# Nanobody design against a Streptomyces Cas2

The target was the CRISPR-associated endonuclease Cas2 from an unclassified Streptomyces. The site comprised a helix and a nearby strand, with hydrophobic side chains bordered by charged ones. All structures and binding outcomes described here came from computation, and none was measured.

Target sequence: MDLLLTYDVDTTSAKGARRLRRVAKLCEGYGLRVQKSVFEIVTDEADLLRLLARIDDIIDAERDSIRIYRLPHNGLADVQTLGIAQVQSHRDDLVL

Starting nanobody: QVQLQESGGGLEQAGDSLRLSCAASGLTSSNNGGGWFRQAPGKEREFVAYISWDGDDIYYTNSVKGRFTISRDNAKNTVYLQMNSLKPEDTAVYYCARILFPPIGGGWRVRFYWGQGTQVTVSS

Predicted structure:
């Protein structure tokens, strides 16, 4: 399934800055970072459950928020952009 | 308010069987995946098994394949874990988890819920 995952971590403290780094690093194992706090993820339900369990162990539920948007099948292939942005397609395995 | 209640934990001997249950209350969405995690003393919580809403997608961690079976009864809003051929290394607190998926094209928050845990102890 195709997902857009976004997070907003409270970094007003050193502990918050550490939580942000840990969430970002965890999400890099599951998907493509397309913005500072935005990941495009192609996964199954079991892997998503595992990801969310690990995110839940990291975040502070009173200070941080996670949002996930479920896209139509292959919805990540149909993205429009504006500005000078480098967008790596999930189908373009460009390791440069 | 969603609440998950695990039951069926206990003390067993190696080779015995045990069945865990996870009943949900306050959960009104039908599109929820069910899972089990476990946490042994001094270790991180680890994934055990997952079952989709319709039961068509089932996944196990490698150490329990062939021994554990996950199932669900949607009429009772209950997820089960049948644990056969128990080993001492299966000793842990077992946590039920549920995940509610947004509909396709939806921008809703994914909701993720934990149970309180039930202790399983396996003696050699």
């Amino acid at each position: 399934m195709d997902l857009l995952l976004t997070y907003d971590v409270d970094t007003t403290s050193a502990k918050g800055a550490r939580r942000l780094r840990r969430v970002a690093k965890l999400c890099e194992g599951y998907g493509l970072r397309v913005q500072k706090s935005v990941f495009e993820i192609v996964t199954d339900e079991a892997d998503l459950l595992r990801l969310l369990a690990r995110i839940d162990d990291i975040i502070d539920a009173e200070r941080d928020s996670i949002r996930i948007y479920r896209l139509p099948h292959n919805g990540l292939a149909d993205v429009q952009t504006l500005g000078i942005a480098q967008v790596q397609s999930h189908r373009d395995d460009l390791v440069l | 308010q969603v609440q998950l209640q695990e039951s069926g934990g206990g003390l067993e001997q190696a080779g015995d069987s045990l069945r865990l249950s996870c009943a949900a209350s306050g959960l009104t969405s039908s599109n929820n995946g069910g899972g089990w995690f476990r946490q042994a003393p001094g270790k991180e919580r680890e994934f055990v098994a997952y079952i989709s809403w319709d039961g068509d997608d089932i996944y196990y961690t490698n150490s329990v394949k062939g021994r554990f079976t996950i199932s669900r009864d949607n009429a009772k809003n209950t997820v089960y874990l049948q644990m056969n051929s128990l080993k001492p290394e299966d000793t842990a607190v077992y946590y039920c988890a549920r995940i509610l998926f947004p509909p396709i094209g939806g921008g809703w928050r994914v909701r993720f819920y934990w149970g309180q845990g039930t202790q399983v102890t396996v003696s050699s």

Residues are numbered sequentially along each chain, not by an antibody scheme. In the starting model, the binder's framework residues Phe37, Phe47 and Trp114 lay against the target helix, which spans Glu45 to Asp57. Tyr50, in the binder's CDR2, hydrogen-bonded to target Glu45. CDR3 covered target Leu49 and Leu52 and reached the strand at Ile68 and Arg70.

1. G35N: a far worse binder, by prediction. Gly35, in the binder's CDR1, had only grazed target Leu49, and with asparagine there the nanobody could not be placed with confidence. A polar side chain probably found too little room beside that leucine.

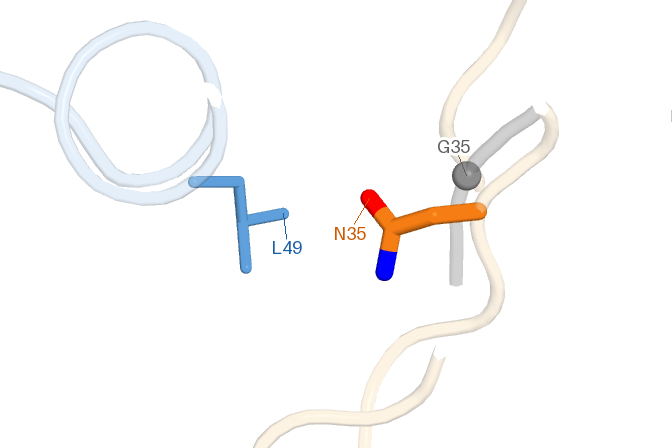
G35N beside target Leu49, with the old side chain gray, the new one orange and target residues blue. Here and below, any dashes link polar atoms that lie close in one sampled model; the text counts only contacts that most of the models share.

2. Under P102N+I104V, the interface with the target was predicted to become stronger. In the binder's CDR3, Pro102 had brushed target Ile68 and Arg70, whereas Asn102 made no lasting contact. Binder residue 104 moved its packing from target Arg70 to Arg67. The nanobody shifted, giving up its Tyr50 hydrogen bond to target Glu45 but gaining a salt bridge from its framework Glu44 to target Arg54. Removing the proline may have let the loop settle differently, though neither edit was tested alone. Both were carried forward in the best design so far.

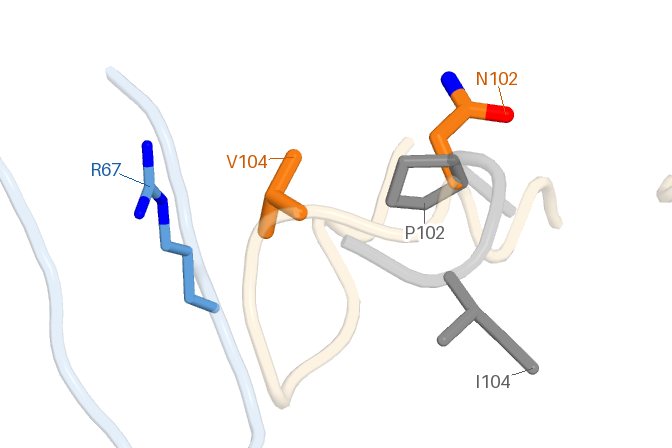
P102N+I104V with target Arg67, the old binder laid onto the new pose.

3. The W108R change seemed to hurt badly in the predictions. Trp108, in the binder's CDR3, had packed against target Ile68 and made a backbone hydrogen bond to it. Arginine kept the bond but lost the packing, and it brought a positive charge close to target Arg70. Binder Val110 also lost its backbone bond to target Ile66, so repulsion had probably loosened the loop's pairing with the strand.

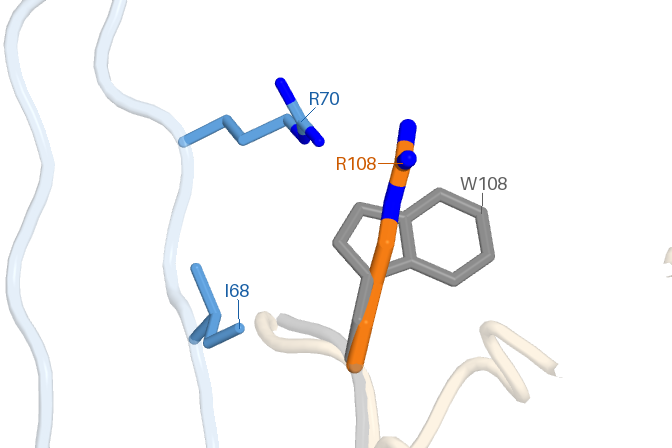
W108R with target Ile68 and Arg70.

4. Y50N: essentially no change in predicted binding. The binder's Tyr50 had rested on target Leu49, and asparagine reached both Leu49 and Ala46 in a shifted pose. The salt bridge to target Arg54 went, while binder Phe37, Phe47 and Ile99 found new packing on the helix. Gains and losses apparently balanced, and the tyrosine stayed.

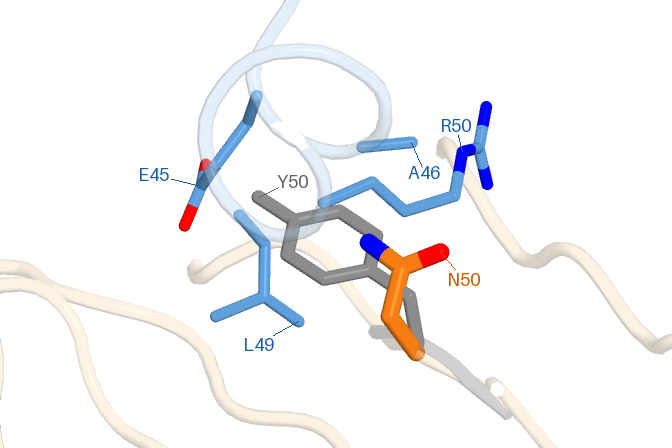
Y50N with target Glu45, Ala46, Leu49 and Arg50, the old binder laid onto the new pose.

5. Under R109L+V110E, the modelled interface became far weaker. Binder Arg109 had lightly touched the target from Asp64 to Arg67, while binder Val110 had packed against target Leu52 and Ile68 and paired its backbone with Ile66. The candidate had no reliable pose. Burying a carboxylate between two hydrophobic side chains was a plausible cause, although the loss of the arginine could have contributed.

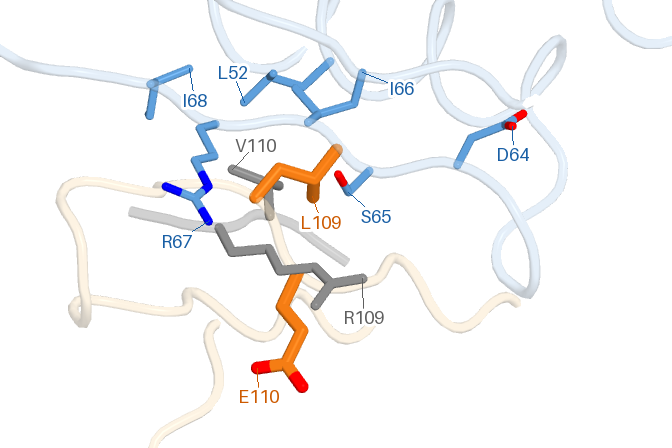
R109L+V110E with target Leu52 and Asp64 through Ile68, the variant laid onto the earlier design's pose.

6. The V110Y change appeared to do severe harm to predicted binding. With this CDR3 position altered alone, the model again failed to settle on a binding mode. Valine is compact and favors an extended backbone, which suits a residue that pairs with a strand while tucking against target Leu52 and Ile68. Tyrosine was probably too large for the space.

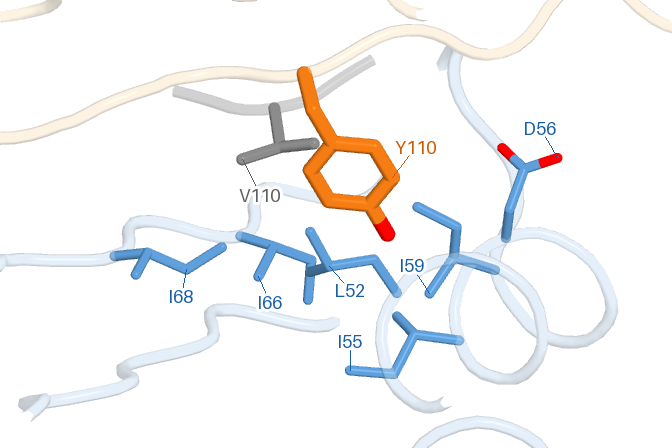
V110Y among target Leu52, Ile55, Asp56, Ile59, Ile66 and Ile68.

7. Y50W+F112L: a much poorer binder in the calculations. Binder Trp50 spread over target Glu45, Ala46 and Leu49, where tyrosine had covered only Leu49. In CDR3, however, Phe112 had spanned target Leu52, Ala53 and Asp56, and leucine retained only Leu52. The pose moved, breaking the salt bridges from binder Glu44 to target Arg54 and from binder Arg45 to target Asp57. Either edit, or both, could have been responsible.

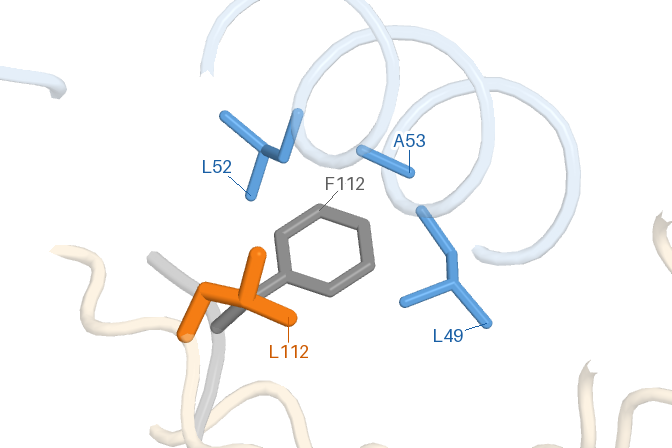
F112L with target Leu49, Leu52 and Ala53, the old binder laid onto the new pose.

8. Under W108E, the interface was expected to become stronger. Where the binder's tryptophan had lain on target Ile68, glutamate packed against target Arg70, formed a salt bridge with it and moved its backbone hydrogen bond there too. The shifted nanobody regained the Tyr50 bond to target Glu45 and lost the bridge to target Arg54. Since arginine at the same position had fared so badly, charge complementarity with Arg70 was the likeliest explanation. Glu108 joined the best design so far.

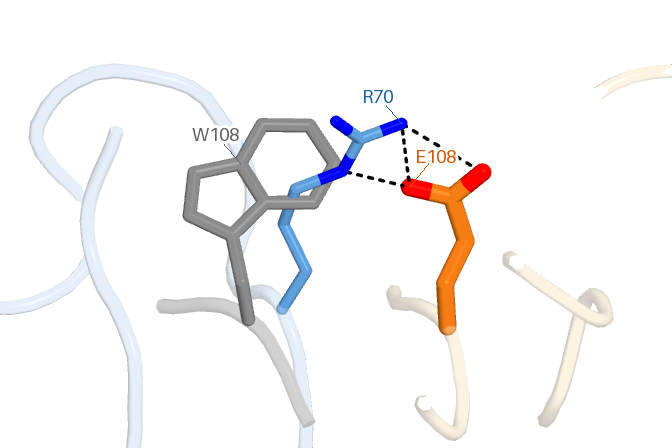
W108E with target Arg70, the old binder laid onto the new pose.

9. The D57E change seemed to do nothing to predicted binding. This CDR2 residue of the binder had no steady contact with the target as either aspartate or glutamate. Lengthening it while keeping its charge presumably altered little, and the edit was not kept.

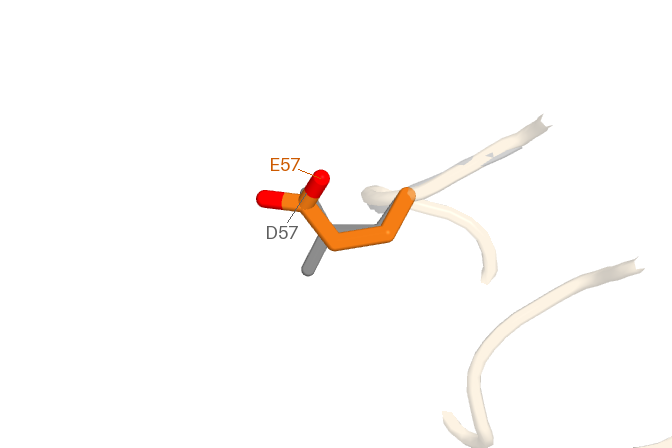
D57E, with no target residue close enough to be drawn.

10. W53Y: about the same computed binding. Neither aromatic side chain at this position in the binder's CDR2 engaged the target consistently, so there was little to gain or lose. The tryptophan remained.

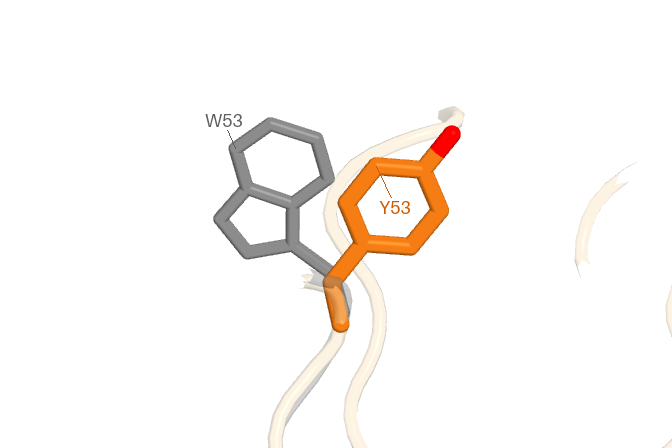
W53Y, with no target residue near enough to show.

11. Under S52K+V110L, the predicted interface weakened sharply. Binder Ser52, in CDR2, had just reached target Glu45, but lysine formed no lasting contact despite its complementary charge. In the best design so far, binder Val110 packed on target Ile68 and Tyr69 and made a backbone bond to Ile68. Leucine packed on target Leu52 and Ile68 without that bond, and binder Tyr50 lost its hold on target Glu45 as the pose changed. This fitted a preference for valine at position 110, but the lysine's share could not be separated.

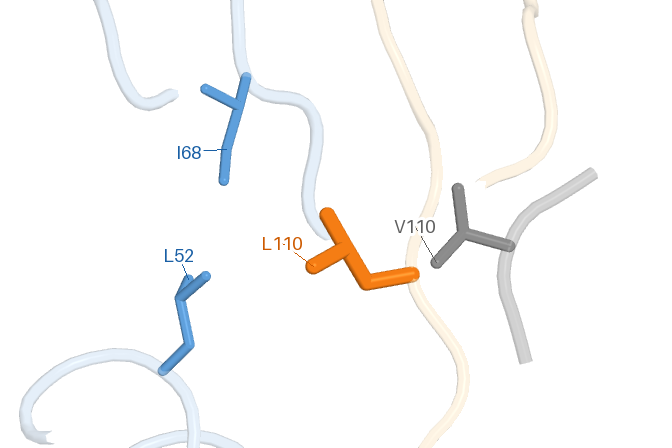
V110L with target Leu52 and Ile68, the old binder laid onto the new pose.

12. The D56R change seemed to help, according to the model. Neither residue at this position in the binder's CDR2 held a contact with the target, so local interactions did not explain the gain. The pose did shift: binder Glu44 recovered its bridge to target Arg54 and binder Tyr59 packed on target Glu45, while the Tyr50 hydrogen bond was lost. Along the strand, binder Glu108 now paired its backbone with target Ile68, and binder Val110 with target Ile66. Arg56 was carried forward in the best design so far.

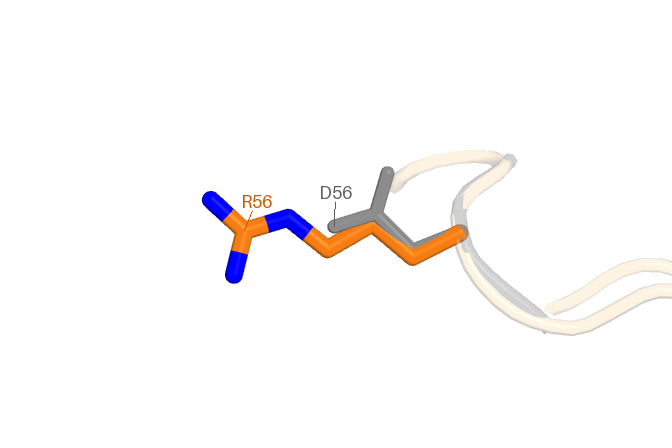
D56R, the old binder laid onto the new pose, with no target residue close enough to be drawn.

13. F112V: a worse predicted binder. The binder's phenylalanine had lain across target Leu52, Ala53 and Asp56, and valine reached only Leu52. The nanobody shifted and lost the bridge to target Arg54. The small side chain probably left too much of the helix uncovered.

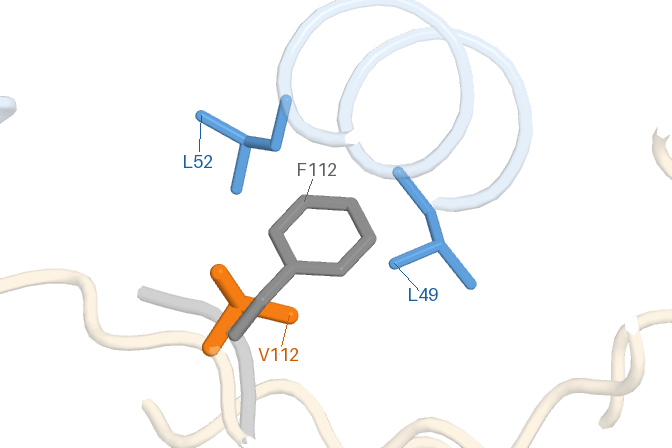
F112V with target Leu49 and Leu52, the old binder laid onto the new pose.

14. Under I99V, the modelled interface became neither stronger nor weaker. By this stage the binder's Ile99, in CDR3, only skimmed target Leu49, and valine lost even that touch. The contact evidently contributed little, and isoleucine was retained.

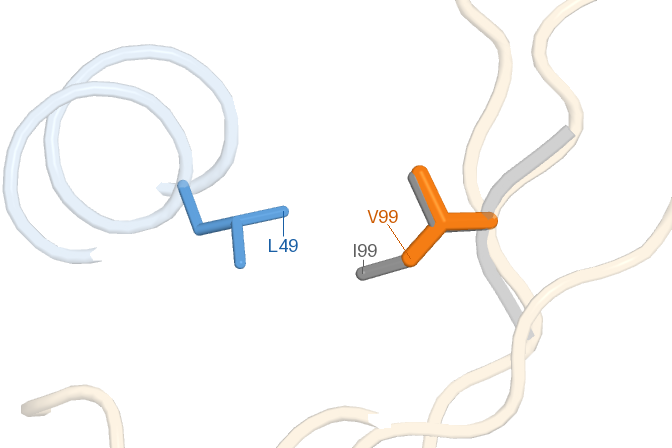
I99V beside target Leu49.

15. The F112H change appeared to hurt predicted binding. Binder His112 still packed on target Leu52 and Asp56, and even hydrogen-bonded to Asp56, but it lost target Ala53. The pose moved much as it had with valine. A new polar bond apparently could not repay the loss of a larger, nonpolar ring.

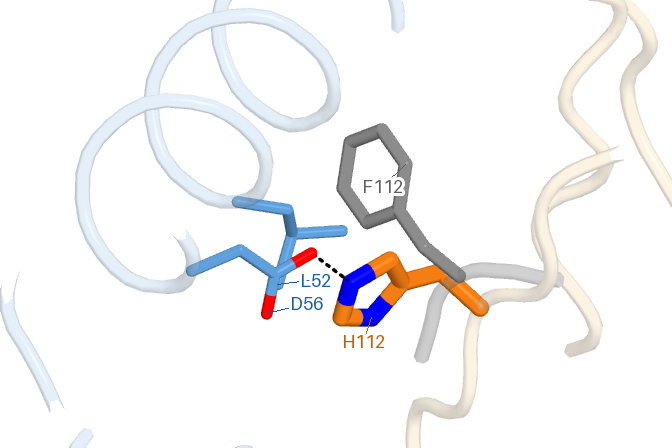
F112H with target Leu52 and Asp56, the old binder laid onto the new pose.

16. F112Y: a worse binder, as computed. Tyrosine kept the phenylalanine's contacts with target Leu52, Ala53 and Asp56 and added Leu49, so coverage alone could not explain this position. The pose shifted again, costing the bridge to target Arg54 and the packing of binder Phe101 on target Leu52. Perhaps the hydroxyl could not fit without displacing the nanobody, which would make both size and a nonpolar surface important here.

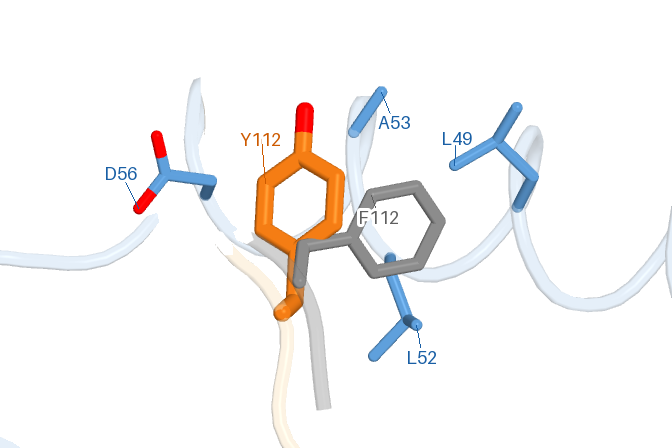
F112Y with target Leu49, Leu52, Ala53 and Asp56, the old binder laid onto the new pose.

17. Under F101W, the interface was predicted to stay about as strong. Phe101, in the binder's CDR3, had bridged target Leu52 and Ile68, whereas tryptophan lay on Leu49 and Leu52. One hydrophobic contact replaced another, suggesting room for either ring. The phenylalanine was kept.

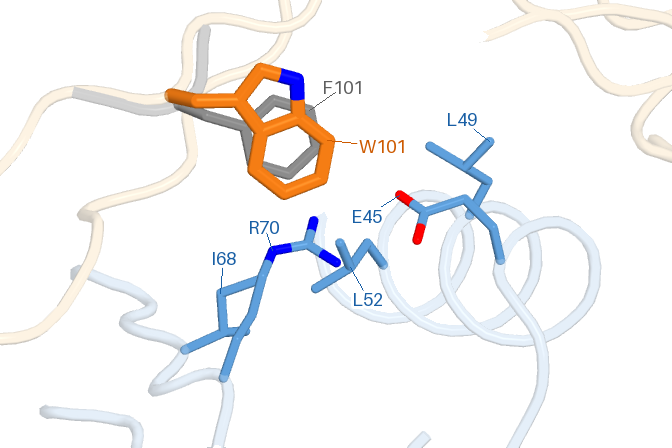
F101W with target Glu45, Leu49, Leu52, Ile68 and Arg70.

18. The F101K change seemed to hurt greatly in the model. Lysine gave up the packing on target Leu52 and Ile68 and put a positive charge near target Arg70. Binder Val110 lost both its backbone bond to target Ile66 and its packing on Ile68, and binder Arg45 lost its bridge to target Asp57. Lost hydrophobic contact and repulsion probably acted together, as with arginine at position 108.

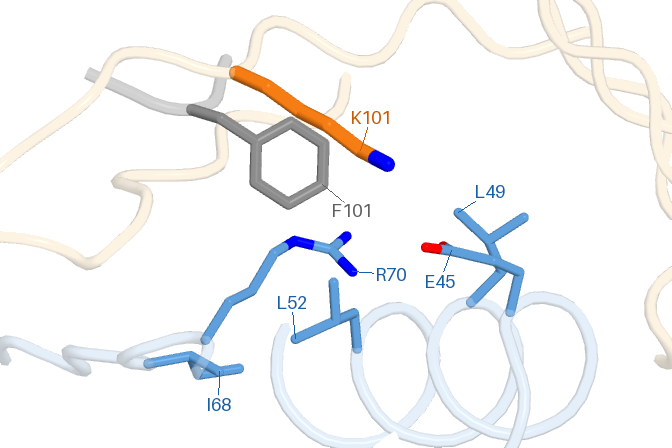
F101K with target Glu45, Leu49, Leu52, Ile68 and Arg70.

The best design overall was candidate 12, carrying D56R+P102N+I104V+W108E. It was predicted to bind far better than the starting nanobody, with a confidently modelled interface.

Final nanobody: QVQLQESGGGLEQAGDSLRLSCAASGLTSSNNGGGWFRQAPGKEREFVAYISWDGRDIYYTNSVKGRFTISRDNAKNTVYLQMNSLKPEDTAVYYCARILFNPVGGGERVRFYWGQGTQVTVSS

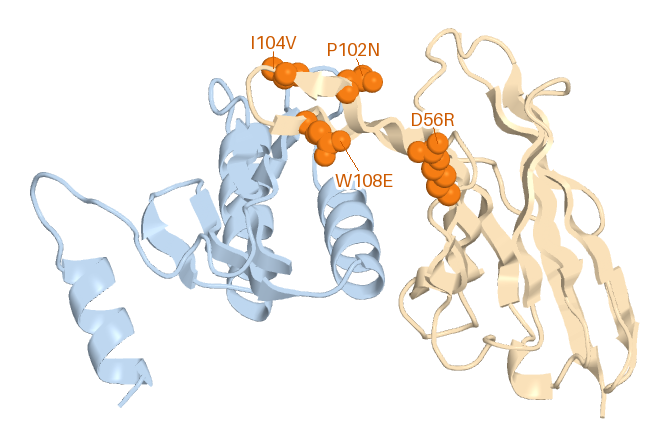
The whole final complex, with the target pale blue, the binder pale orange and the side chains that differ from the start as orange spheres.

The predictions favored a binder that covered the target's hydrophobic patch at Leu52 and Ile68 while pairing its CDR3 backbone with the strand at Ile66 and Ile68. On the binder, that meant a compact valine at 110, an aromatic ring at 101 and phenylalanine at 112, which outperformed valine, histidine and tyrosine. Binder Phe37, Phe47, Tyr50 and Trp114 completed the cover of the helix, although asparagine could stand in at 50.

Around that core, the models favored complementary charges, most clearly binder Glu108 against target Arg70. The final pose also paired binder Glu44, Arg45 and Arg111 with target Arg54, Asp57 and Glu62, respectively, though these pairs were not tested directly. Arginine was preferred to aspartate at binder position 56 for reasons the contacts left unclear, while conservative edits at 53, 57 and 99 made little difference. The predictions argued against a positive charge at binder position 101 or 108, near target Arg70, against bulk at 110, and against replacing binder Gly35 with a polar side chain such as asparagine.